Side-chain swaps in a minibinder against an octopus NTF2-related export protein

The binder covered a surface made mostly of loops, with a few strand residues among them: a hydrophobic patch, an acidic loop beside it, and a largely nonpolar stretch running out to the C-terminus. This surface belonged to an NTF2-related export protein from octopus, possibly a single domain of it, and the binder was a helical miniprotein of 86 residues. Nothing here was measured, since every structure was a prediction and every effect on binding was a computed assessment of the modelled interface.

Target sequence: MAFPGSYTTIAEKFVEHYYNYFDCVEFRCHLRGVYHAQAMLIFEGESIQGQDNIMKKITSLPFKTIKHVVTKLDALPTTTGGILILITGQLQADDDKPLSFSQVFNLHYEGESYSIINEFFRLSIHNIPVT

Starting binder sequence: ERELKKKVMRLSVRRAWELGRPLTEEDLEEALEEAMREAGVPELDPGARARILFKVKIFMRHAARALARGPTEEQVRALQEFFAGL

Predicted starting complex, target first:
Amino acid sequence: MAFPGSYTTIAEKFVEHYYNYFDCVEFRCHLRGVYHAQAMLIFEGESIQGQDNIMKKITSLPFKTIKHVVTKLDALPTTTGGILILITGQLQADDDKPLSFSQVFNLHYEGESYSIINEFFRLSIHNIPVT
Amino acid sequence: ERELKKKVMRLSVRRAWELGRPLTEEDLEEALEEAMREAGVPELDPGARARILFKVKIFMRHAARALARGPTEEQVRALQEFFAGL
Repeated sequence: MAFPGSYTTIAEKFVEHYYNYFDCVEFRCHLRGVYHAQAMLIFEGESIQGQDNIMKKITSLPFKTIKHVVTKLDALPTTTGGILILITGQLQADDDKPLSFSQVFNLHYEGESYSIINEFFRLSIHNIPVT
Repeated sequence: ERELKKKVMRLSVRRAWELGRPLTEEDLEEALEEAMREAGVPELDPGARARILFKVKIFMRHAARALARGPTEEQVRALQEFFAGL
């Protein structure tokens, strides 16, 4: 293990910070600083390229409220000094029933700080009947 | 709002099946207008409209593979219950 405990602690603090800001409509716009200028997000299958477009997407979501609850967090150090984070949990948009979700953050290390260079977000829906 | 969302989901699945193609945003808006007429809702505030359409759009993306062979009433109800938060 190249970095005992440190990359996991960094991942945990990053994710706590991210959802604290994301889940507060007034503070969500401040997440701009955690995204790399060239970041790419895939949001429910939609590809969104660049910090500006990602911020437009997440600040334009139509929910009155949203709350994320992390069930599990897995983190790996990358060979370039970054951190790959897998989140599984539940979210509640407005007064809807909570839904399971999965999210991935690929943190890039540069200039003594971490930024999101890649992100996946997807609802984890497994009970839809198939024919 | 929740009951209206369920109606829009049902109408959207039926419309996609009848048209034989993925629904456009315009198709979803038409399904919402139809659902409003059925529910006796003459007006809907823009925020509620946006929330319903966004959630139905996500629902339709997840339902597409499951519904490719034509939905049964049971499948439609199951999908509606899952997304509506029963």

In the starting model, the binder's third helix lay across the target's hydrophobic patch (Phe43, Leu61, Pro62 and Phe63) and continued past Glu44 to Leu123 and Ile125. The first and third helices both reached the acidic loop, which held Asp94 and Asp96, while the fourth followed the target's tail from Ile125 to Pro129. Each variant was made from the working design, meaning the best one found up to that point, and was compared with it. All swaps were in the binder.

Variant 1. Lys5Tyr replaced a lysine in the first helix that formed a salt bridge with the target's Asp96. Predicted binding was reduced, and the starting sequence remained the working design. The variant could not be placed reliably on the target, so the tyrosine's contacts were unknown. A neutral ring cannot supply the charge that paired with the aspartate, which was the likely cost.

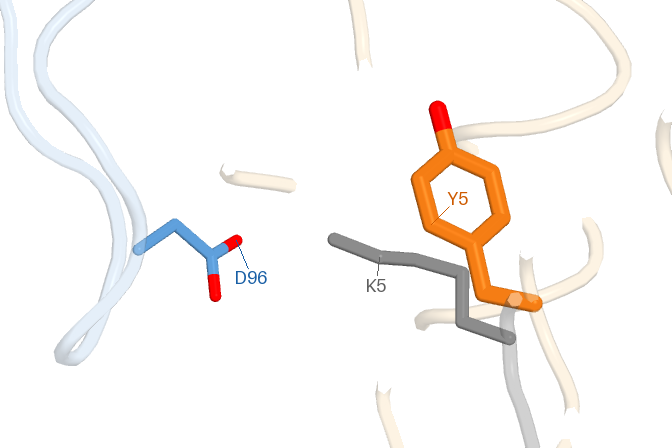
Lys5Tyr beside the target's Asp96, with the old side chain in gray, the new one in orange and target residues in blue. Only one of the repeated predictions is pictured each time, with dashes for its possible hydrogen bonds; the text follows the consensus of the predictions, so the two can differ.

Variant 2. Gln75Glu put a negative charge in the fourth helix, where the glutamine only grazed the target's Pro129, Val130 and Thr131. The modelled interface improved, and the swap was carried forward. Glu75 rested against Val130. Elsewhere, the binder's Leu79 and Phe83 lost their contacts with the target's Ile128 and Ile125, respectively, and its Glu1 came near the like-charged Asp94. Closer seating against the end of the tail may have helped, although these mixed changes did not fully explain the gain.

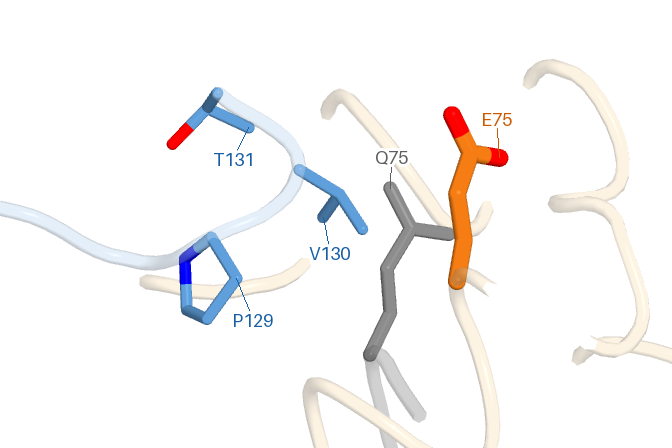
Gln75Glu with the target's Pro129, Val130 and Thr131.

Variant 3. Lys6Met removed a charge from a first-helix position that had no lasting contact with the target. The swap was predicted to impair binding and was dropped. The methionine made no consistent contact either. In the fourth helix, Leu79 regained the target's Ile128 while Glu75 lost Val130. Any effect was presumably indirect, perhaps through weaker overall attraction to the acidic loop.

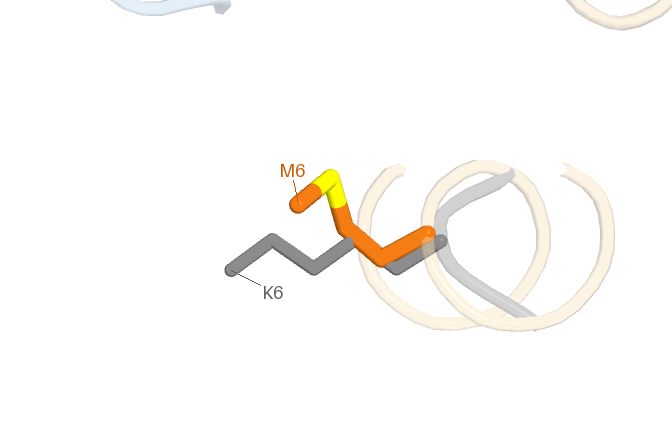
Lys6Met, with no target residue near enough to be drawn.

Variant 4. Phe54Ile changed the third-helix residue that sat against the target's Phe43, Leu61, Pro62 and Phe63. The modelled interface deteriorated sharply, and Phe54 was kept. No dependable binding arrangement emerged for the variant. Isoleucine is also hydrophobic, but it is smaller and branches close to the backbone, so it probably could not cover the patch as a broad, flat ring did.

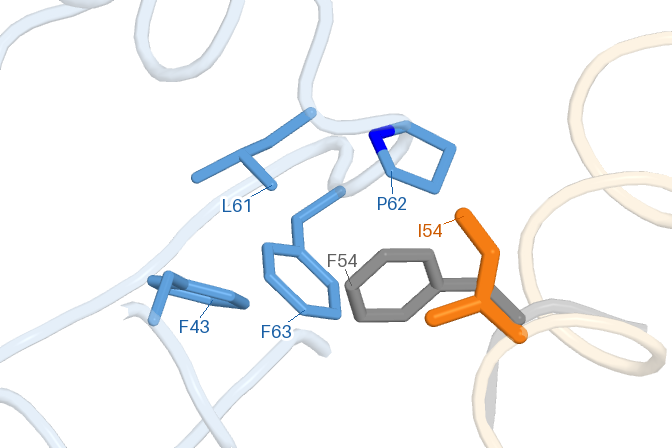
Phe54Ile, with the variant laid onto the earlier design's pose, among the target's Phe43, Leu61, Pro62 and Phe63.

Variant 5. Lys5Gln put a neutral, polar side chain in place of the lysine that paired with the target's Asp96. This was predicted to be harmful, and the lysine stayed. Gln5 found no regular partner on the target, and the binder's Glu75 lost its contact with Val130. Glutamine and tyrosine can both donate hydrogen bonds, yet neither stood in for lysine, which suggested that the positive charge was what counted.

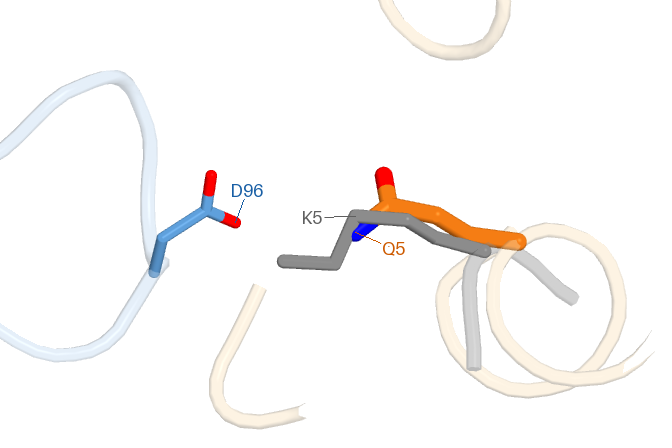
Lys5Gln next to the target's Asp96.

Variant 6. Arg51Met altered a third-helix arginine that lay along the target's Pro62, Phe63 and Lys64, with its charge close to that of Lys64. Predicted binding was greatly reduced, so the swap was not retained. The model gave no trustworthy placement of the binder. Although methionine offered a long nonpolar chain without the apparent repulsion, the arginine's charged, hydrogen-bonding tip seemed to be worth more, possibly because the acidic loop was also nearby.

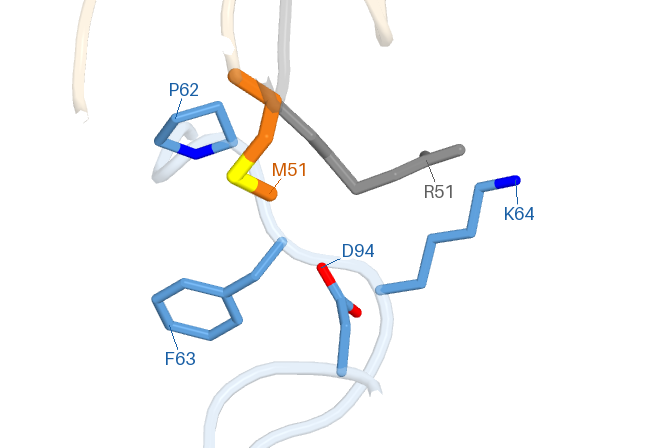
Arg51Met with the target's Pro62, Phe63, Lys64 and Asp94.

Variant 7. Lys55Gln replaced a third-helix lysine that leaned on the target's Phe63 and Asp96 and formed salt bridges with Asp94 and Asp96. The swap was predicted to impair binding severely and was discarded. The position of the binder became uncertain. Lysine probably suited this spot because its hydrocarbon stem could lie against the aromatic ring while its charged end met the aspartates, a combination that the shorter, neutral glutamine could not offer.

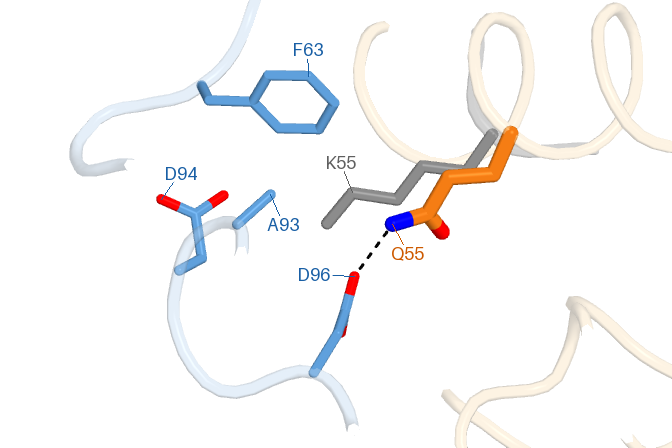
Lys55Gln with the target's Phe63, Ala93, Asp94 and Asp96.

Variant 8. Ala78Glu enlarged a small fourth-helix residue that touched the target's Pro129. The modelled interface deteriorated, and the alanine was retained. Glu78 still touched Pro129, so the contacts gave no clear explanation. One possibility was that a carboxylate paid a price for losing water beside a nonpolar proline that gave it no charged partner.

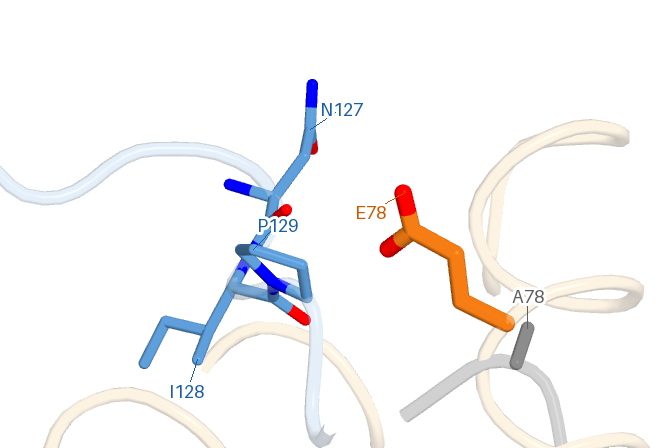
Ala78Glu alongside the target's Asn127, Ile128 and Pro129.

Variant 9. Arg65Glu reversed the charge of a third-helix residue that had no persistent target contact. Predicted binding was reduced, and the working design stood. The glutamate only brushed the target's Arg122, without forming a salt bridge. Meanwhile, the binder's Ile58 lost its contact with Glu44, and Phe82 lost its contact with Pro129. The reversal may have disturbed the seating of the third and fourth helices, with little gained in return.

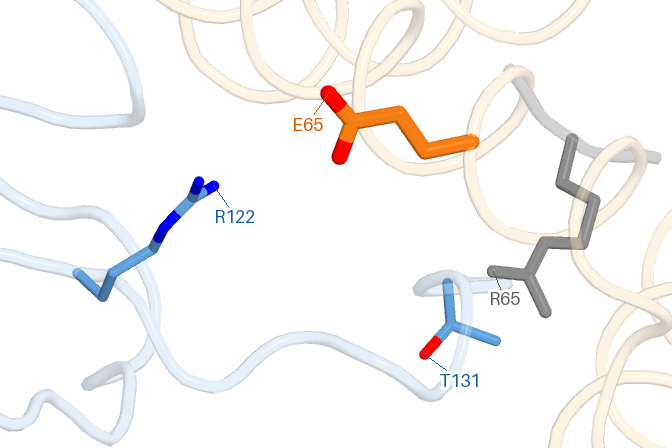
Arg65Glu with the target's Arg122 and Thr131.

Variant 10. His62Phe changed a third-helix histidine that hydrogen-bonded to the target's Glu44 and nestled against that residue, Leu123 and Ile125. The swap was predicted to be very harmful and was set aside. The model could not settle on a position for the binder. Phenylalanine kept a ring for the nonpolar neighbours but had no way to hydrogen-bond to Glu44, so this site probably needed the polarity of histidine, and perhaps its smaller size.

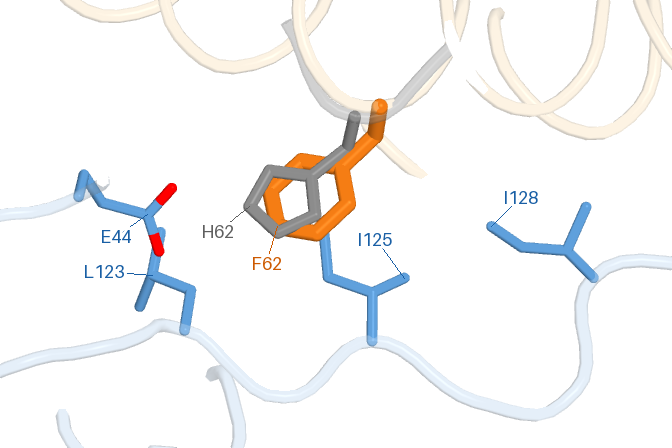
His62Phe among the target's Glu44, Leu123, Ile125 and Ile128.

Variant 11. Arg51Tyr substituted an aromatic ring for the arginine lying against the target's Pro62, Phe63 and Lys64. The modelled interface deteriorated greatly, and Arg51 was kept. No reliable complex was obtained. With a flexible nonpolar chain and a hydroxyl-bearing ring both faring badly here, the position appeared to depend on the arginine's charge or reach, although the contacts did not show which.

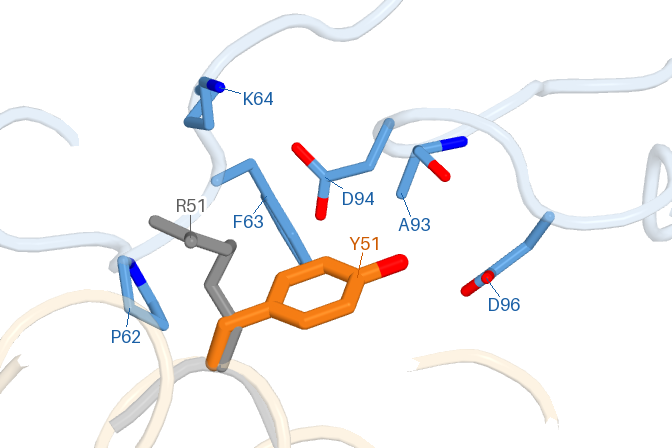
Arg51Tyr, with the variant laid onto the earlier design's pose, near the target's Pro62, Phe63, Lys64, Asp94 and Asp96.

Variant 12. Val13Ile added a methylene group to a first-helix residue that made no sustained contact with the target. Predicted binding was greatly improved, and the swap joined Gln75Glu in the working design. Ile13 itself stayed out of the interface, but the binder's last residue, Leu86, gained a contact with the target's Ile125. The larger side chain may have filled out the binder's own packing and helped position its C-terminal end, though the contacts alone did not account for so large a gain.

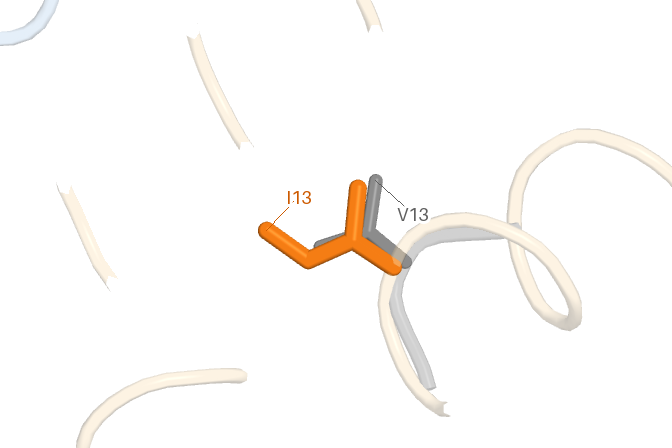
Val13Ile, with no target residue within drawing range.

Variant 13. Lys55Asn placed a short amide where the lysine lay against the target's Phe63 and paired with Asp94 and Asp96. It was predicted to impair binding severely, and the lysine was retained. The binder again had no well-defined placement. Asparagine, like glutamine, lacked both the charge and the length of lysine, which supported the inference that this site called for a long, positive side chain.

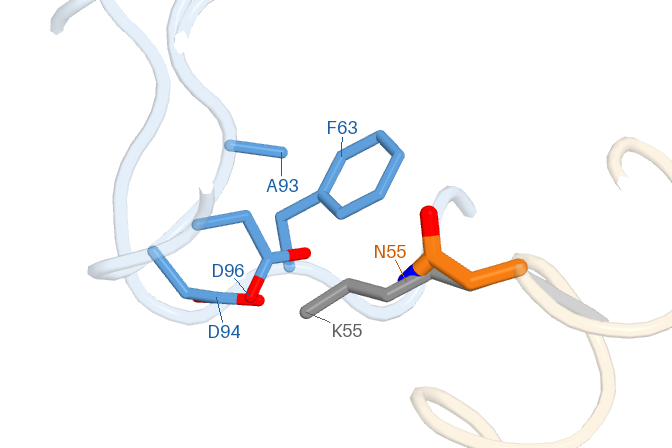
Lys55Asn, with the variant laid onto the earlier design's pose, beside the target's Phe63, Ala93, Asp94 and Asp96.

Variant 14. Phe59Tyr added a hydroxyl to a third-helix ring that contacted the target's Leu99 and Ile125 in the working design. Predicted binding was essentially unchanged, and the swap was not adopted. Tyr59 kept Leu99 but no longer touched Ile125, while the binder's Arg61 gained a hydrogen bond to the backbone of the target's Glu44. The loss and the gain may have offset each other, and the site seemed able to accommodate either ring.

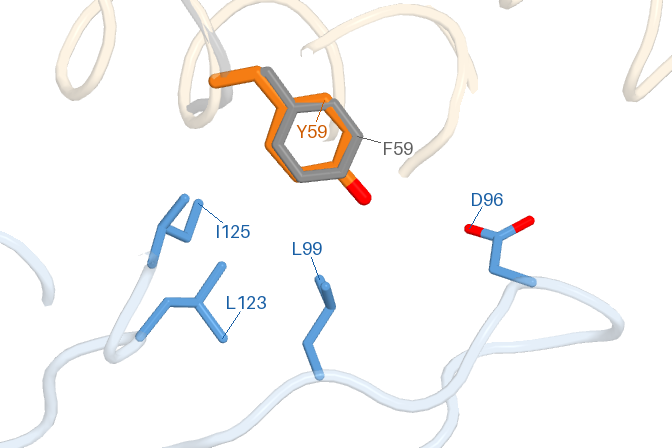
Phe59Tyr with the target's Asp96, Leu99, Leu123 and Ile125.

Variant 15. Arg2His shortened a residue at the start of the first helix that was in only glancing contact with the target's Asp95, Asp96 and Lys97. The modelled interface deteriorated markedly, so Arg2 stayed. His2 had no stable contact with the target, although the binder's Arg61 again hydrogen-bonded to the backbone of Glu44. Histidine is mostly uncharged at neutral pH, and the arginine may have contributed an attraction to the acidic loop that did not require close packing.

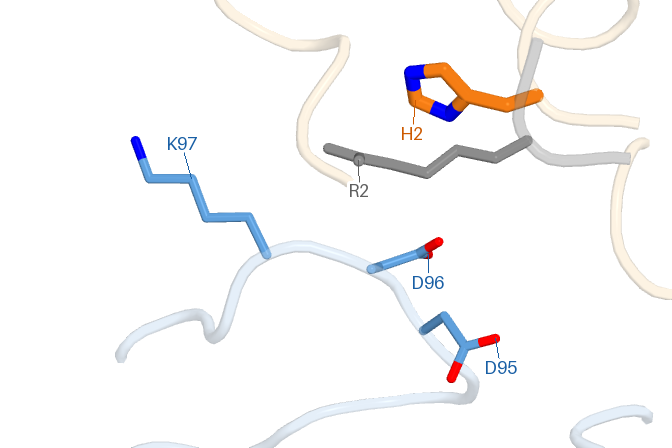
Arg2His near the target's Asp95, Asp96 and Lys97.

Variant 16. Arg69Ile replaced a third-helix arginine that rested against the target's terminal Thr131. The swap was predicted to be strongly harmful and was left out. Ile69 only skimmed Val130. The binder's Phe59 lost Leu99 and Ile125, and His62 no longer pressed against Glu44. New contacts from Arg61 to the Glu44 backbone and from Leu79 to Ile128 evidently did not compensate. The long arginine may have held the end of the tail in a way that kept the middle of the third helix seated.

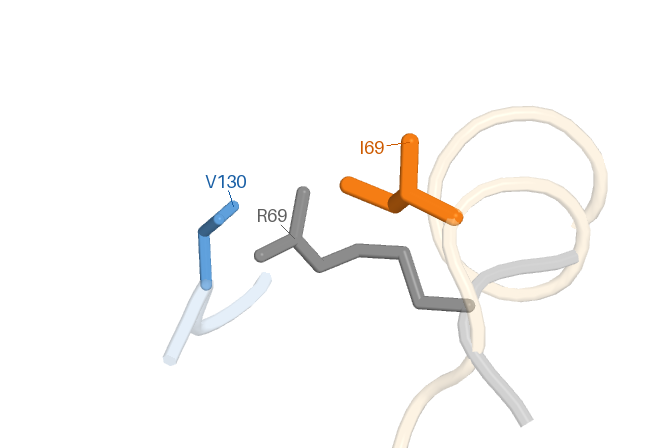
Arg69Ile, with the old binder laid onto the new pose, next to the target's Val130.

Variant 17. Phe82Tyr added a hydroxyl to the fourth-helix ring that lay against the target's Ile125, Asn127, Ile128 and Pro129. Predicted binding was sharply reduced, and Phe82 was kept. The binder shifted on the target, leaving Tyr82 against Leu99 and Ile125, both of which the binder's Phe59 lost. Its Glu1 also moved away from Asp94. The hydroxyl probably did not fit the snug, largely nonpolar site along the tail, so the ring moved and displaced Phe59.

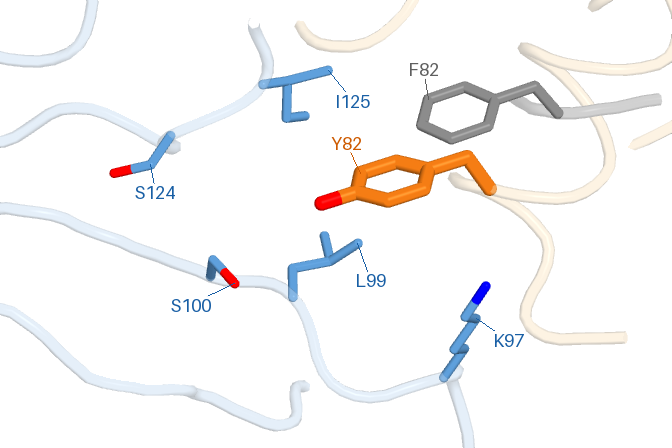
Phe82Tyr, with the old binder laid onto the new pose, among the target's Lys97, Leu99, Ser100, Ser124 and Ile125.

The best design overall was variant 12, which carried Val13Ile + Gln75Glu. Its predicted binding was greatly improved over that of the starting design, and its interface was modelled with confidence.

Final binder sequence: ERELKKKVMRLSIRRAWELGRPLTEEDLEEALEEAMREAGVPELDPGARARILFKVKIFMRHAARALARGPTEEEVRALQEFFAGL

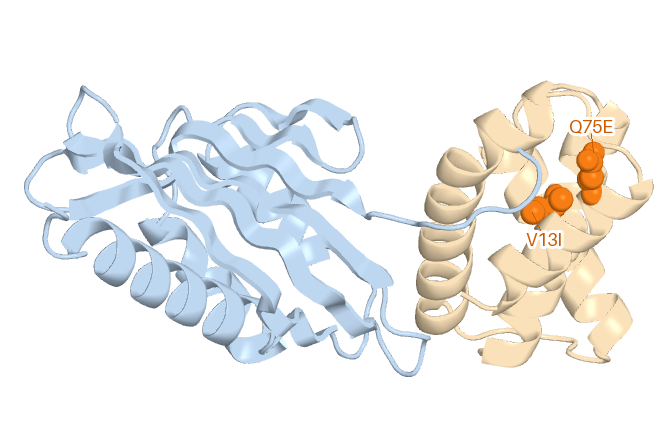
The whole final complex, with the target in pale blue, the binder in pale orange and the side chains that differ from the start as orange spheres.

Taken together, the predictions favored a binder that met the target's hydrophobic patch with an aromatic ring and its acidic loop with positive charge. On the binder, this meant Phe54 over the patch, Lys55 reaching past Phe63 to Asp94 and Asp96, Lys5 paired with Asp96, and arginines at positions 2 and 51. His62 supplied a compact, hydrogen-bonding ring for the target's Glu44. Along the target's tail, the predictions favored the binder's Phe82, a small Ala78, Glu75 against Val130 and Arg69 against Thr131. Position 59 accepted phenylalanine or tyrosine, and isoleucine was preferred to valine at position 13, away from the interface.

The changes to avoid, on the same computed evidence, were an isoleucine at 54, a nonpolar ring at 62, a hydroxyl at 82 and a glutamate at 78. Above all, every swap that removed a lysine or arginine from the binder reduced predicted binding, even where that residue had little direct contact with the target or sat beside a like charge.